The target was a phosphagen kinase C-terminal domain-containing protein from Lactobacillaceae.

Target sequence: MVELDNNLSKLAEEIIEYEKKKHLADNDVAFGSQVSVERVHNIKAMTATPTDEEVRALRRFMKNA

Starting nanobody, numbered sequentially along the chain: QVQLVETGGGLVQPGGSLKLSCAASGSVSNIILMGWYRQAPGKQRELVATMFSSGRTYSEDSVKGRFTISRDNAKNTVYLQMNSLKPEDTAVYYCNALQLGSGLYDYWGQGTQVTVSS

All structures and effects on binding described here came from computation, and none was measured in an experiment.

## Variant 1: R56->G and L100->E

With R56->G in CDR2 and L100->E in CDR3, computed binding went down relative to the starting design, the initial reference. R56 had formed a salt bridge with target E17, and L100 had rested against target A45. Glycine cannot make that bridge, and glutamate put a charge at a nonpolar contact, but no reliable pose emerged to show which mattered.

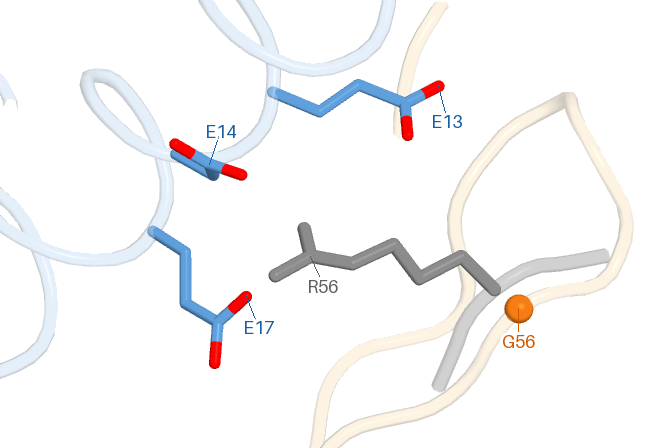
R56->G near target E13, E14 and E17, overlaid on the reference pose, with the old side chain gray, the new one orange and target residues blue. Throughout, dashed lines are the polar contacts of just the one model drawn; a bond that most other predictions lack is treated as absent in the text.

## Variant 2: N30->R

The CDR1 replacement N30->R left computed binding about the same. Neither side chain held a steady contact with the target. Elsewhere, binder Y37 gained a hydrogen bond to target K20 and binder L100 reached target M46, without evident benefit. The reference stayed.

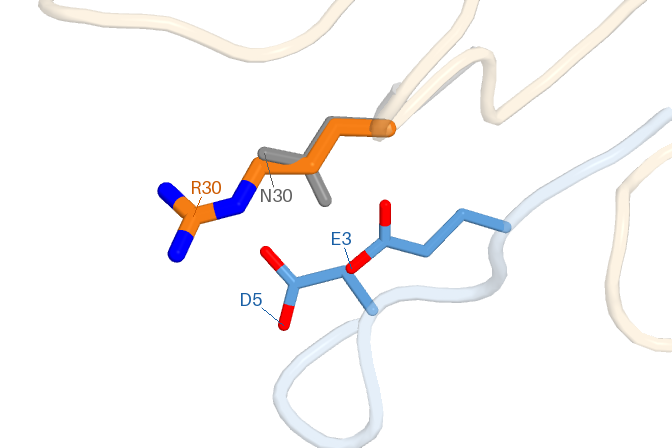
N30->R near target E3 and D5, with the old binder overlaid on the new pose.

## Variant 3: R56->N

Carrying R56->N alone, this variant ranked level with the reference and was not adopted. The salt bridge to target E17 gave way to a hydrogen bond with target E13. A neutral polar group apparently served this acidic stretch of helix as well as a positive charge.

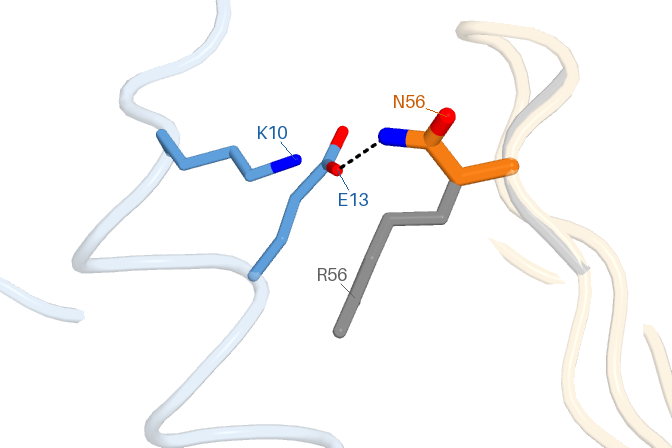
R56->N beside target K10 and E13, with the old binder overlaid on the new pose.

## Variant 4: L104->M

L104->M in CDR3 made little difference to predicted binding and was not kept. Leucine had lain against target K44 and A45, whereas methionine touched target I16 and K44. The site seemed to accept either of these similarly sized hydrophobic side chains.

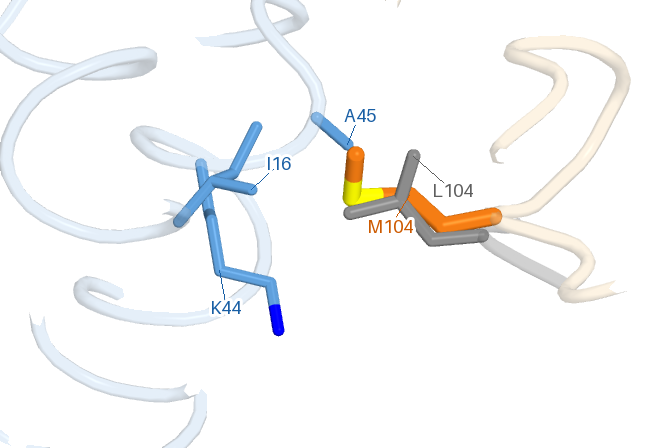
L104->M among target I16, K44 and A45.

## Variant 5: I32->V

With I32->V in CDR1, computed binding went up sharply, and this variant became the reference. Isoleucine had only grazed target I16, while valine, one carbon smaller, settled against L8 in a target loop. Binder S53 also gained a hydrogen bond to target N7, and binder Y37 one to target K20. The smaller side chain may have let the nanobody seat better against that loop.

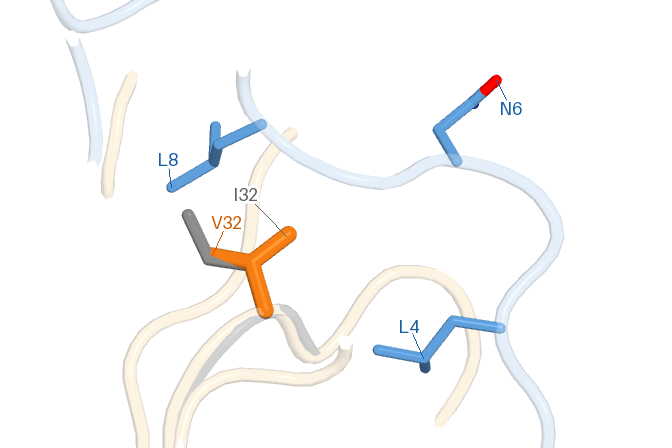
I32->V near target L4, N6 and L8, with the old binder overlaid on the new pose.

## Variant 6: V32->T and S54->T

Combining V32->T in CDR1 with S54->T in CDR2 gave a far poorer predicted binder, which was dropped. V32 had contacted target L8, and S54 had hydrogen-bonded to target E13. Threonine brought a hydroxyl to the first site and an extra methyl to the second. The modelled pose was uncertain, and either could have been responsible.

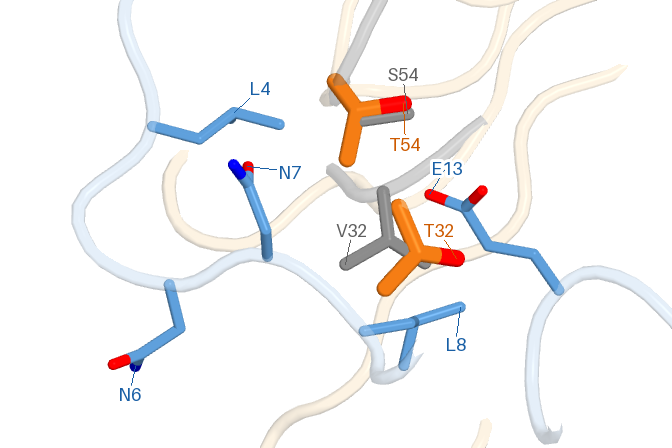
V32->T and S54->T near target N7, L8 and E13, overlaid on the reference pose.

## Variant 7: L100->W

The variant with L100->W in CDR3 was predicted to bind much worse and was set aside. Leucine had fitted against target A45 and M46, whereas tryptophan yielded no dependable pose. Its large, rigid rings may have been too bulky for that spot.

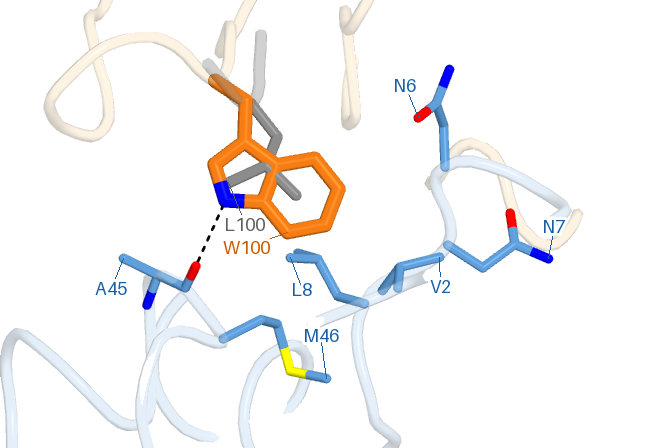
L100->W near target L8, A45 and M46.

## Variant 8: F52->Y and S54->G

F52->Y and S54->G, both in CDR2, sent computed binding steeply down and were discarded. F52 had nestled among target L8, E13, I16 and E17, and S54 had bonded to target E13. The pair added a hydroxyl to a well-surrounded ring and removed a hydrogen-bonding one nearby. The variant could not be placed with confidence, and the two effects were not separable.

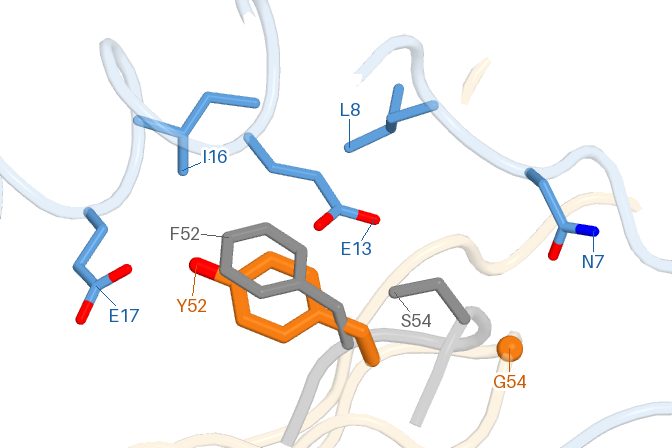
F52->Y and S54->G near target L8, E13, I16 and E17.

## Variant 9: S53->R

After S53->R in CDR2, predicted binding was essentially unchanged, so the reference remained. Serine had touched target L4 and hydrogen-bonded to target N7. Arginine kept a bond to N7, lay against target N6 and bonded to its backbone. Binder S54 and R56 picked up contacts with target N7 and E13 respectively, while binder N73 lost target M1. There seemed to be room for a long polar side chain, but no net reward.

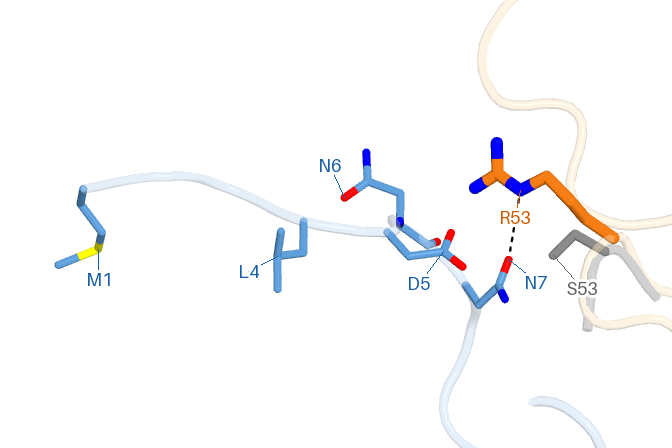
S53->R beside target L4, N6 and N7.

## Variant 10: S54->G and L100->F

Pairing S54->G in CDR2 with L100->F in CDR3 produced a variant that ranked far lower and was not retained. Glycine lost the hydrogen bond to target E13 and only brushed target N7. Phenylalanine still contacted target A45 and M46, as leucine had. The missing bond was a plausible cause, though the larger ring could also have fitted poorly.

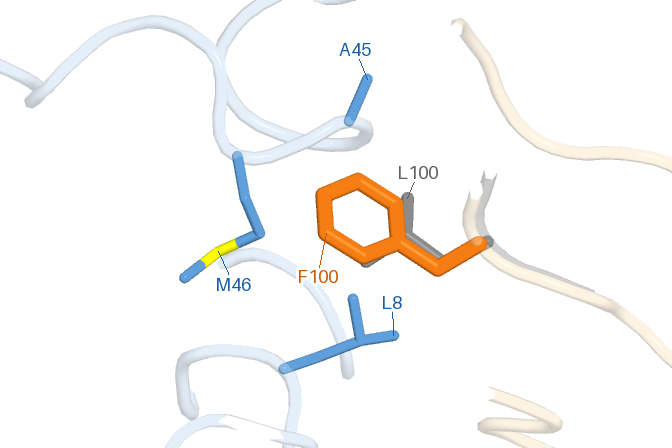
L100->F beside target L8, A45 and M46.

## Variant 11: I31->N and F52->L

Computed binding went down heavily with I31->N in CDR1 and F52->L in CDR2, and neither was kept. I31 had made only glancing contact with target M1 and L4, whereas F52 had spanned target L8, E13, I16 and E17. Losing the ring looked the likelier cause, but that remained a guess with both residues replaced and no trustworthy pose.

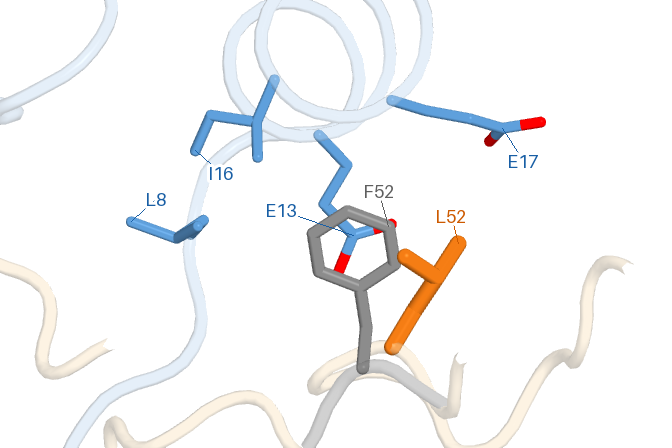
F52->L among target L8, E13, I16 and E17, overlaid on the reference pose.

## Variant 12: N96->D

N96->D in CDR3 ranked about even with the reference, which stayed in place. A hydrogen bond to target K20 became a salt bridge, and binder N73 lost its contact with target M1. The cost of stripping water from a charged group may have offset the added attraction.

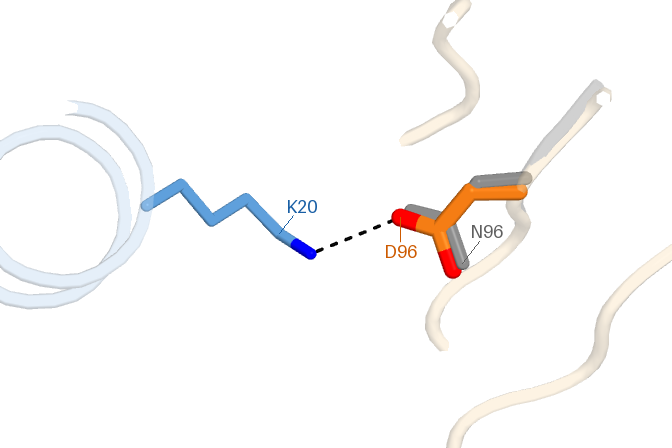
N96->D beside target K20.

## Variant 13: F52->Y and S53->E

The adjacent CDR2 replacements F52->Y and S53->E made a much poorer predicted binder and were dropped. F52 had sat between target L8 and the helix bearing E13, I16 and E17, while S53 had contacted target L4 and N7. No convincing pose was found. Tyrosine had also featured in variant 8, which cast suspicion on its hydroxyl, although the new negative charge could have contributed.

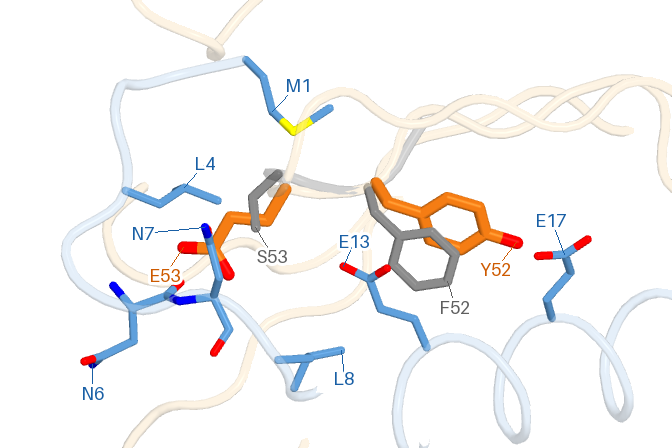
F52->Y and S53->E near target N7, L8, E13 and E17, overlaid on the reference pose.

## Variant 14: V32->T

On its own, V32->T in CDR1 was predicted to bind far worse and was not adopted. Valine had leaned on target L8, while threonine left the pose unresolved. The two are almost the same shape, so this contact probably needed a nonpolar group. This replacement alone could have accounted for the outcome of variant 6.

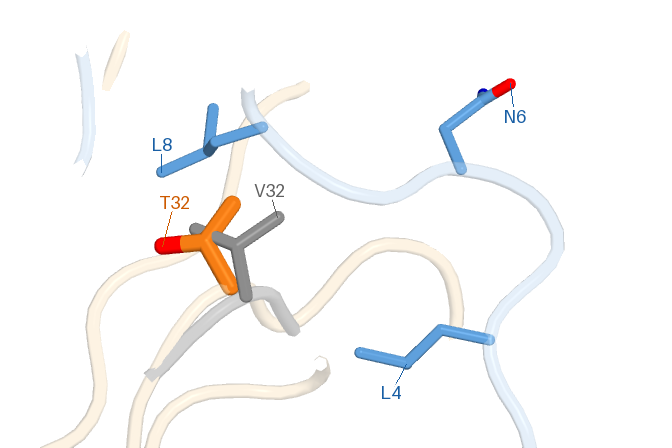
V32->T near target L4, N6 and L8, overlaid on the reference pose.

## Variant 15: F52->I

F52->I in CDR2 ranked far below the reference and was discarded. Phenylalanine's contacts with target L8, E13, I16 and E17 gave way to an uncertain pose. Hydrophobicity alone seemed insufficient: together with the leucine and tyrosine variants, this suggested a need for a flat ring without a polar tip.

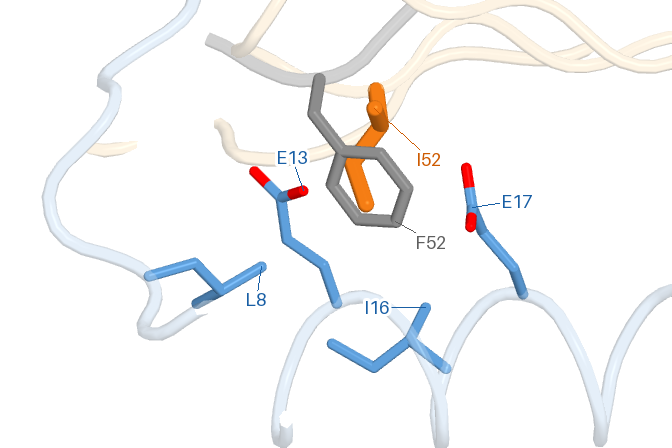
F52->I among target L8, E13, I16 and E17.

## Variant 16: T57->I and G103->T

With T57->I in CDR2 and G103->T in CDR3, the nanobody was a better predicted binder and became the reference. Position 57 had no steady target contact before or after. G103 had skimmed target A45, whereas threonine hydrogen-bonded to target H41. Binder R56 also gained contact with target E13, and binder N73 lost target M1. The new bond offered a possible explanation, but neither replacement was tried alone.

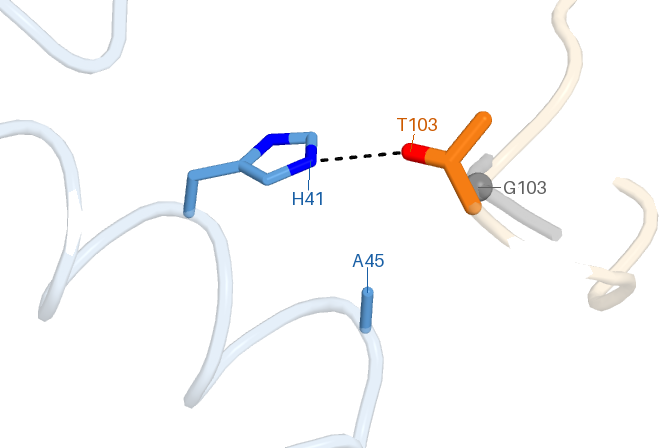
G103->T beside target H41 and A45.

## Variant 17: L104->G

L104->G in CDR3 brought computed binding down a long way and was not kept. Leucine had covered target I16, K44 and A45, while glycine made no lasting contact. Neighboring binder T103 also lost its bond to target H41, and a salt bridge gained between binder D106 and target K20 did not compensate. Leucine probably both filled a hydrophobic patch and steadied the loop.

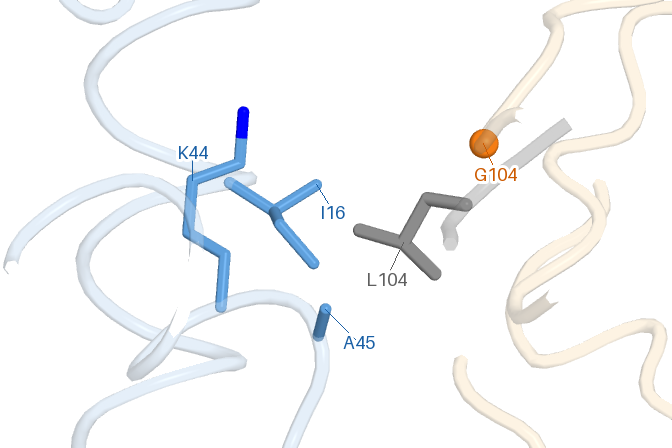
L104->G near target I16, K44 and A45.

## The best design and what the predictions favored

Variant 16 was the best design overall, carrying I32->V, T57->I and G103->T. It was predicted to bind far better than the starting nanobody, with moderate confidence in its modelled interface.

Final sequence: QVQLVETGGGLVQPGGSLKLSCAASGSVSNIVLMGWYRQAPGKQRELVATMFSSGRIYSEDSVKGRFTISRDNAKNTVYLQMNSLKPEDTAVYYCNALQLGSTLYDYWGQGTQVTVSS

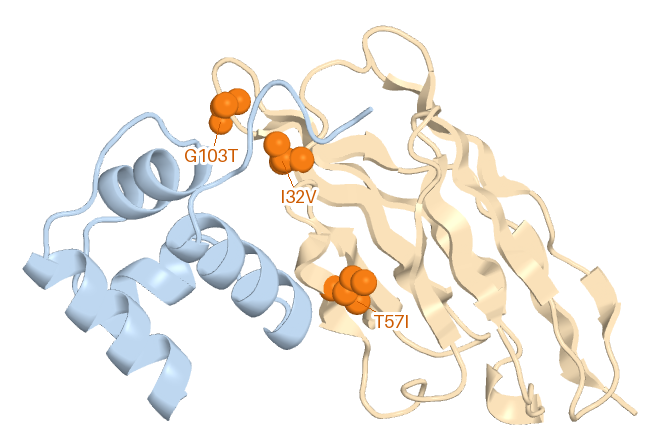
The final complex, with the target pale blue, the binder pale orange and side chains that differ from the start as orange spheres.

The predictions favored closely fitted nonpolar side chains over target L8, I16, A45 and M46. Binder position 32 did best with valine, ahead of both the larger isoleucine and the polar threonine. Position 52 favored phenylalanine, and position 100 leucine. Position 104 needed a hydrophobic side chain, with leucine and methionine comparable in the starting design.

Around this core, the favored design had hydrogen bonds from binder S53 to target N6 and N7, S54 to target E13, Y37 and N96 to target K20, and T103 to target H41. Binder positions 53, 56 and 96 tolerated other polar residues, but neither an added salt bridge nor extra contacts guaranteed better computed binding. Binder L33, L47 and Y58 lay along the target helix around K20 and K21, and were never varied.

The clearest things to avoid, by these predictions, were threonine at binder position 32, isoleucine at 52, tryptophan at 100 and glycine at 104. Tyrosine or leucine at 52, glycine or threonine at 54, and glutamate or phenylalanine at 100 were also suspect, though each was seen only alongside another replacement.